# A nanobody against an anti-sigma factor antagonist

The target is an anti-sigma factor antagonist from a Spirochaetota bacterium.

Target sequence: MKITRKSIDGLVIIKVEGSLVTEHIKQFEKEIYTALEKKNNIIIDFSELSFICSAGLSLLIASHKKAEPKKLKIVITGCSEDIIKLFKLTELDQHLQIKNTIEEARLYISSQ

Starting nanobody, numbered sequentially along the chain: EVQLQASGGGLVQAGGSLRLSCAASGSTPRMVIMAWYRQSPGKERELVAKSLFFLTTYADSVKGRFTISNDAAKNTVDLQMNSLKPEDTAVYYCNARLYFRGEGGVRLIDVWGQGTQVTVSS

A model of the two together, with the target as the first chain:
Amino acid sequence: MKITRKSIDGLVIIKVEGSLVTEHIKQFEKEIYTALEKKNNIIIDFSELSFICSAGLSLLIASHKKAEPKKLKIVITGCSEDIIKLFKLTELDQHLQIKNTIEEARLYISSQ
Amino acid sequence: EVQLQASGGGLVQAGGSLRLSCAASGSTPRMVIMAWYRQSPGKERELVAKSLFFLTTYADSVKGRFTISNDAAKNTVDLQMNSLKPEDTAVYYCNARLYFRGEGGVRLIDVWGQGTQVTVSS
């Protein structure tokens, strides 16, 4: 599992590669929460994500709820067909903001 | 394989309280959605309360009286039922929607527990 971060004027892109399992959750949380504390909108790039554990799903919801009072946006991009099915079957797509590409996520963030 | 065991039912007077508990057993429970349903004679099974991690949803008929809670460390979900009414008389079923990594990716299964009878006398 590999997490990389790129910062651009009020925006942080967090890319997750491989399998996001329980032992990685604290690292992923730190990247998200640090970006929120610095008042950055976040794009989470899942284009090379193969698996996410239940604690990871819980963190995605918690992170979106943490961002709301700060008026910050978290957008998830690049999800595989299997990850999209997982989100729909668990009803998480009703609580998450999901776009196909980083470009679409940037447009969503700028239009708000 | 995952099995759910519901317990805590019984006979109670109107206005009383009961606490139902649902415990998961098996190799690797990955509970994503935990729910309580109930079924009265001649009616379809209906949702009572649902927990998606820390997000909760309740049927209108039980709001303010019932509280769903979960303990991820114990793999349990409880339903605290207060201010019980005769209309709450039913068989209560717990349900879990679980996922785990399987062959070819993520697998999702839907598991039901055995029912537990709740009877509320007037």

All structures here are computed, and each binding change reflects a model's scoring of the predicted interface, not a measurement.

## CDR2 and CDR3 against the target's helices

The first variant, F53L in the binder's CDR2, is disfavored by the calculation. In the starting design, F53 lies against target residues S54, L57, S58 and I61, along one helix. Leucine keeps the hydrophobic character but covers less surface, which may matter in this setting. The model cannot place the variant reliably, so the starting design remains the running best.

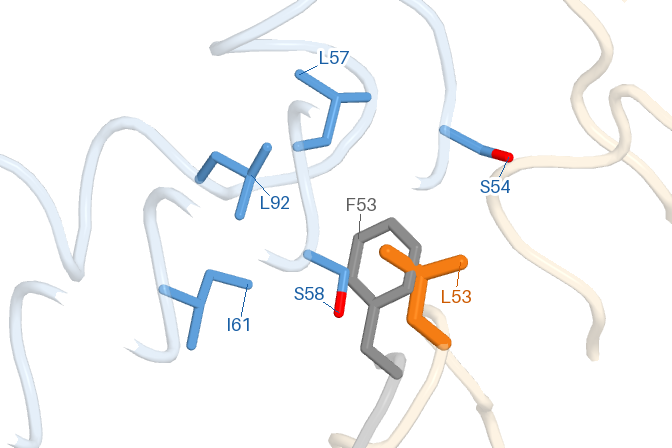
F53L, with the old side chain in gray, the new one in orange, and target residues S54, L57, S58, I61 and L92 in blue. Here and below, any dashes link polar atoms that lie close in one sampled model; some don't hold up in repeat predictions, and the text doesn't count them.

With R97Y in CDR3, the modelled interaction gets weaker. R97 forms a salt bridge with target E91 and a hydrogen bond to the backbone of target L89. Tyrosine has no positive charge to pair with glutamate, a plausible cause, although its own pose is too uncertain to inspect.

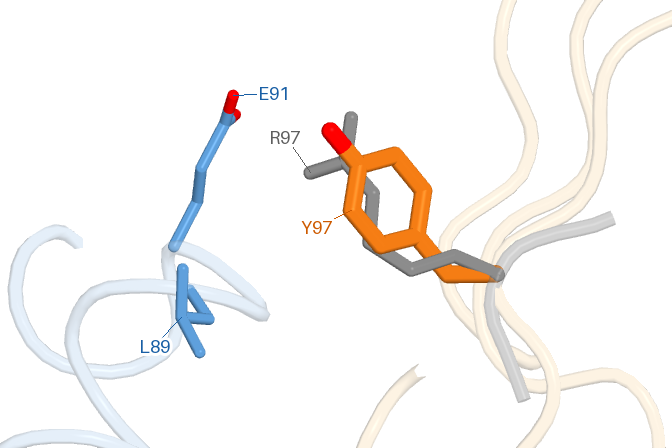
R97Y beside target L89 and E91.

The CDR2 edit L52M is computed to be unfavorable. L52 nestles against target I61 and L92. Methionine is also nonpolar, but its longer, more flexible chain may fit there less neatly than branched leucine. No dependable pose is available to check this.

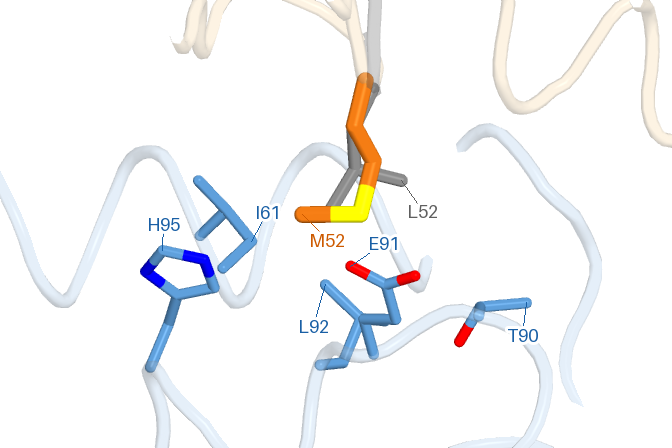
L52M among target I61, T90, E91, L92 and H95.

F53I is inferior by the score. Isoleucine replaces the flat ring on the target's S54–I61 stretch with a side chain that branches next to the backbone and reaches less far. The binder's placement becomes uncertain, perhaps because it covers that helix poorly.

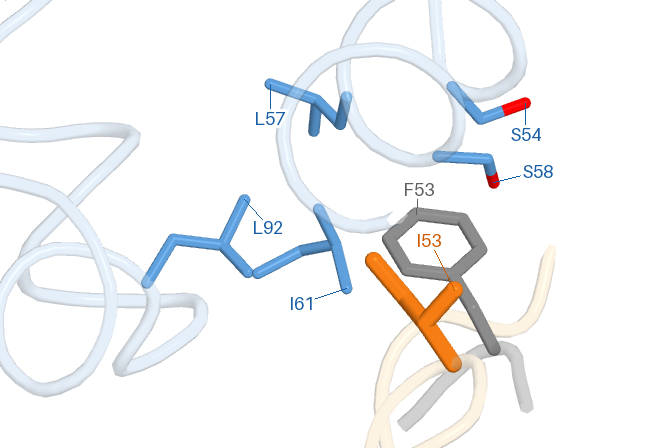
F53I with target S54, L57, S58, I61 and L92.

The variant carrying Y99G in CDR3 is expected to be a weaker binder. Y99 contacts target F51, C53, S54, L57 and L86 and hydrogen bonds to the backbone of I52. Glycine removes both the ring and its hydroxyl and makes the loop more flexible. Any of these could explain why no clear binding mode emerges.

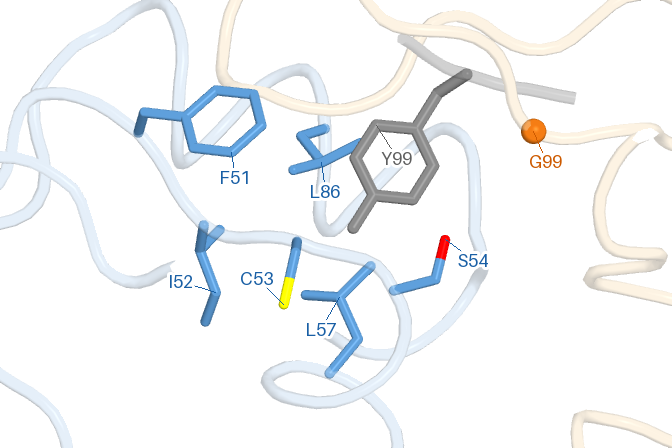
Y99G with target F51, I52, C53, S54, L57 and L86.

The calculation disfavors F53V. Valine is smaller still than isoleucine and probably cannot span the surface from target S54 to I61 as phenylalanine does. Its position on the target is again unresolved.

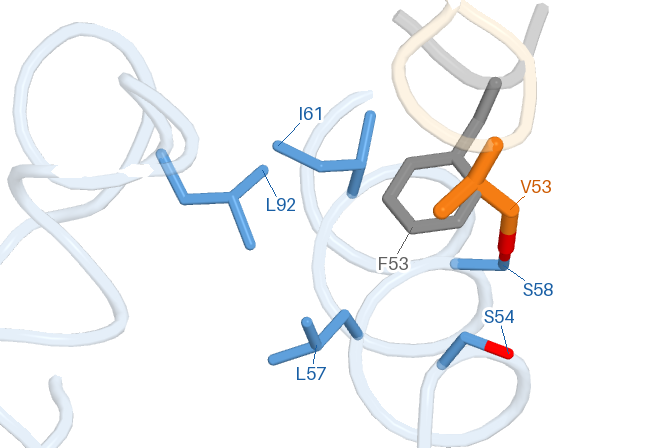
F53V facing target S54, L57, S58, I61 and L92.

F54M, at the neighboring CDR2 position, leaves the modelled interaction essentially unchanged. Methionine keeps the phenylalanine's contacts with target I61 and A62 and also reaches K65. Elsewhere, binder L108 picks up target T90, while binder L52 and F53 lose I61 and F53 also loses S54. These shifts may offset one another, and the edit is not carried forward.

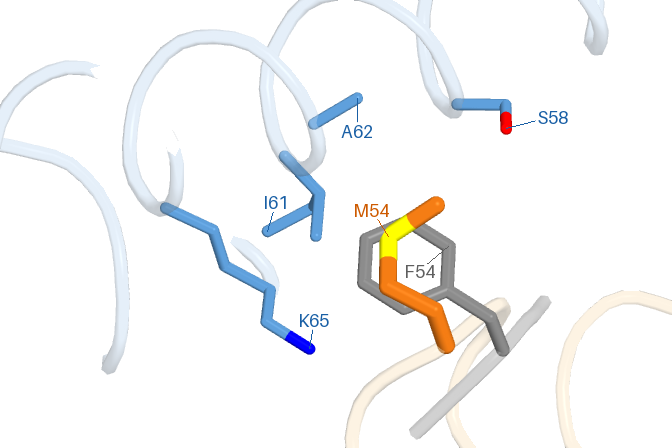
F54M near target S58, I61, A62 and K65.

For L55H, also in CDR2, the computed effect is unfavorable. L55 rests against target I61, K65 and H95. Histidine is more polar and may be a poorer partner for isoleucine and the hydrocarbon stem of lysine, though the variant's pose is too doubtful to confirm that.

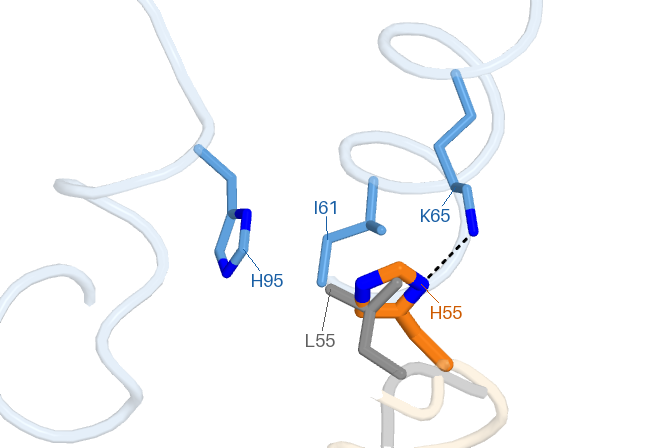
L55H near target I61, K65 and H95.

F53H gives a weaker modelled interaction. Histidine keeps a flat ring but brings polar nitrogens to a site lined by target L57 and I61. The model finds no convincing placement, suggesting that a ring alone is not enough.

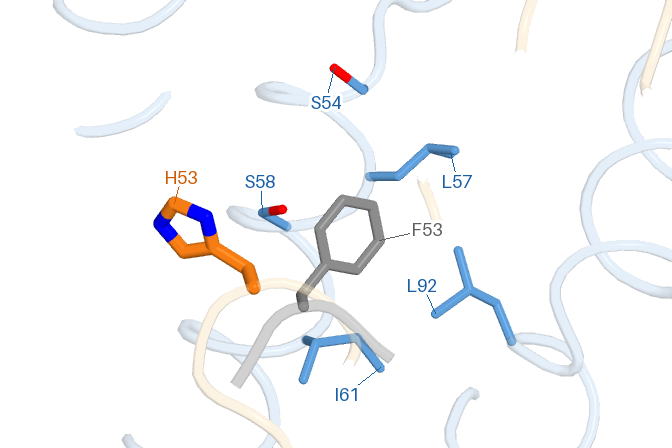
F53H alongside target S54, L57, S58, I61 and L92.

By the score, F53W is inferior. Tryptophan offers more surface than phenylalanine but may be too bulky against the target's S54–I61 helix, and it too lacks a trustworthy pose. The running best is still the starting design, which appears sensitive to both size and polarity at this position.

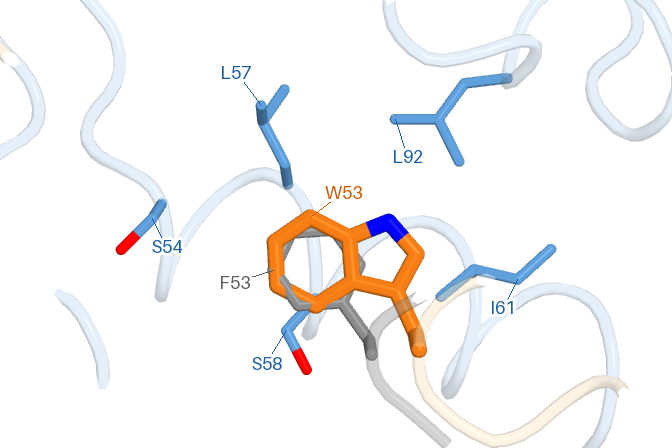
F53W against target S54, L57, S58, I61 and L92.

## CDR1 and CDR3 around the target's S50–C53 loop

The CDR1 edit P29D is strongly favored by the calculation and gives a new running best. P29 has no consistent contact with the target, whereas D29 uses its backbone to hydrogen bond with target S54, including a bond between the two backbones. Proline lacks an amide hydrogen and restricts a loop's shape, so removing it may matter more than adding a negative charge.

Other contacts shift as well. Binder R30 meets target F51, while binder R101 gains a salt bridge with target D82, which binder V106 also touches. Binder I33 leaves target T90, binder L52 leaves I61, and binder R97 loses its hydrogen bond to L89. The predicted gain may owe something to this wider rearrangement.

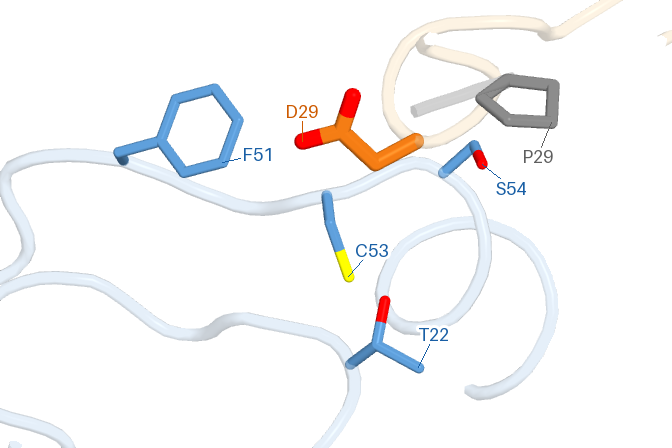
P29D near target T22, F51, C53 and S54, with the old binder laid onto the new pose.

Adding R101F in CDR3 is expected to give a stronger binder, and this variant becomes the running best, carrying both edits. Arginine's salt bridge with target D82 and hydrogen bond to the backbone of S50 give way to a ring packed against F51, D82, I83 and L86. Binder Y99 gains a hydrogen bond to the target's C53 backbone and contact with S54, and binder V106 settles against K85. Covering a largely hydrophobic patch seems to be worth more here than the polar pairings, which must compete with water.

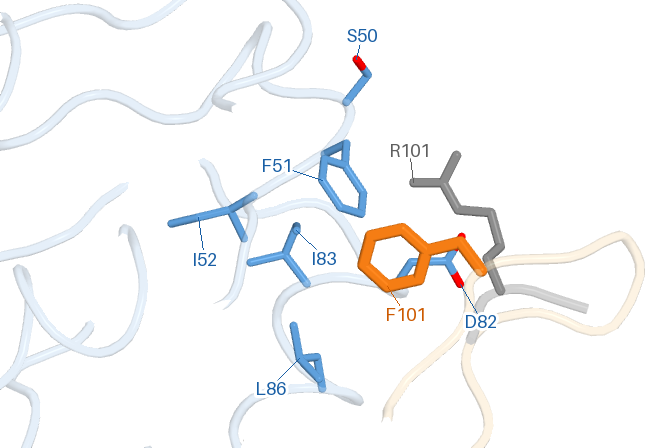
R101F among target S50, F51, I52, D82, I83 and L86.

## CDR2 and the target's S54–K65 helix

On this running best, F53L is computed to be roughly neutral. F53 now touches target S54, L57, S58, I61 and L92. Leucine keeps S54, L57 and L92, while binder F54 takes up S58. The salt bridge from binder K50 to target E91 disappears, as does the hydrogen bond from binder V106's backbone to K85.

The same edit is disfavored in the starting design, so its effect depends on context. Perhaps the added CDR1 and CDR3 contacts make the complex less reliant on this ring. F53 is retained.

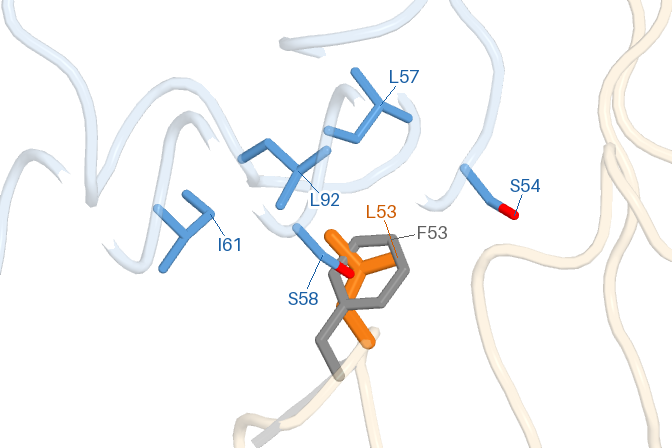
F53L in the P29D/R101F design, with target S54, L57, S58, I61 and L92.

T57S in CDR2 scores about level with the running best and is not kept. Neither threonine nor serine makes a lasting target contact, so losing a methyl group here plausibly matters little. Binder V106's backbone hydrogen bond to target K85 drops out, with no evident link to the edit.

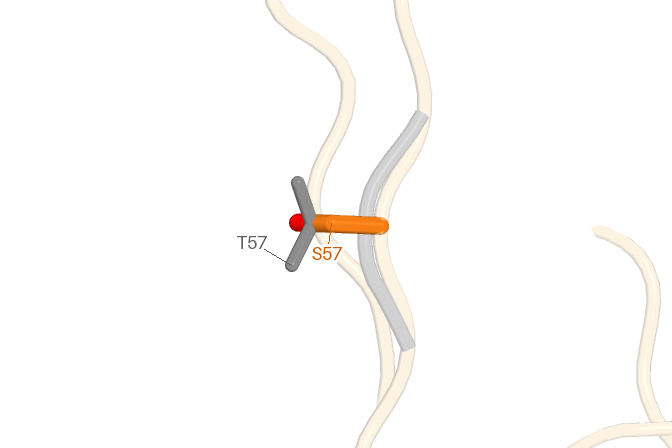
T57S, with no target residue close enough to be drawn.

## CDR3 and the target's D82–T90 helix

With L108E in CDR3, the modelled interaction gets much weaker, and the running best stands. L108 packs against target L89, which glutamate only grazes. Binder Y99 also loses its hydrogen bond to target C53 and its packing on S54, although binder L52 gains contact with E91. A likely reading is that a charged group suits this leucine partner poorly and unsettles the rest of the loop.

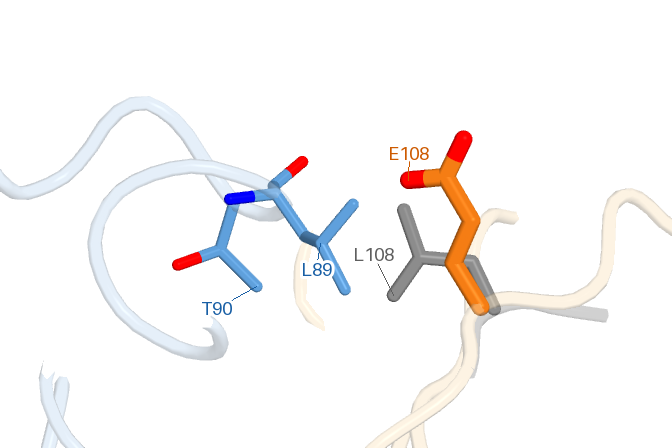
L108E beside target L89 and T90.

V106E, in the same loop, is computed to be strongly unfavorable and is not adopted. V106 lies against target K85 and L86, with its backbone hydrogen bonded to K85. Glutamate touches D82, K85, L86 and L89, but the hydrogen bond is gone and no salt bridge replaces it. Binder Y99 again loses its C53 bond and S54 packing. Wider contact apparently cannot pay for placing a negative charge among leucines and near an aspartate.

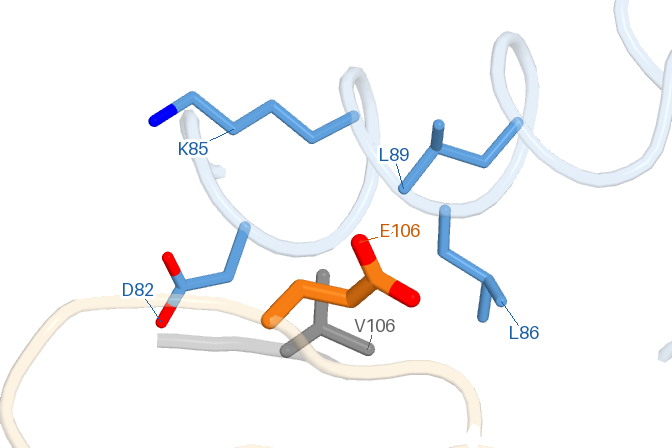
V106E among target D82, K85, L86 and L89.

## What the predictions favor on this target

The best design overall carries P29D and R101F. It has a confidently modelled interface and is expected to be a much stronger binder than the starting nanobody.

Final sequence: EVQLQASGGGLVQAGGSLRLSCAASGSTDRMVIMAWYRQSPGKERELVAKSLFFLTTYADSVKGRFTISNDAAKNTVDLQMNSLKPEDTAVYYCNARLYFFGEGGVRLIDVWGQGTQVTVSS

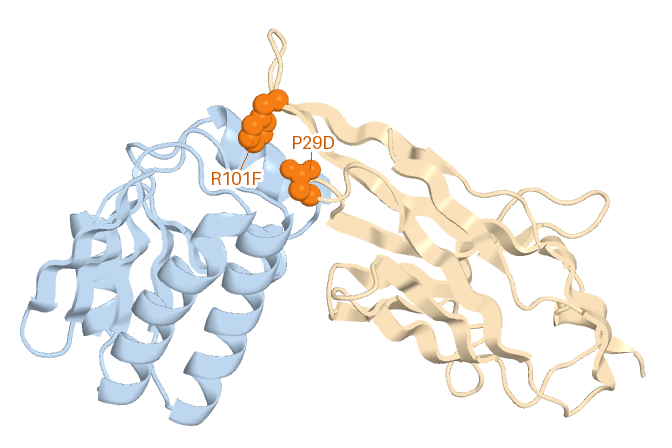
The whole final complex, with the target in pale blue, the binder in pale orange, and the side chains changed by P29D and R101F as orange spheres.

The predictions favor hydrophobic coverage of the target's helices, supported by backbone hydrogen bonds around target I52–S54. Binder position 29 does better with aspartate than proline, probably because its backbone can then bond to S54. In CDR3, Y99 supplies both packing and hydrogen bonding, F101 covers target F51, I83 and L86, and nonpolar V106 and L108 meet target L86 and L89.

In CDR2, the calculation favors leucines at 52 and 55 and a nonpolar residue at 54, where methionine does about as well as phenylalanine. Phenylalanine is the safest choice at 53, with leucine matching it only in the improved design. Binder K50 provides a positive partner for target E91, though one variant loses that pairing at little computed cost.

Judged in the starting design, the edits to avoid are glycine at 99, tyrosine for R97, methionine at 52, histidine at 55, and isoleucine, valine, histidine or tryptophan at 53. In the improved design, the large predicted losses come from glutamate at 106 or 108, where the target's leucines appear to need nonpolar partners.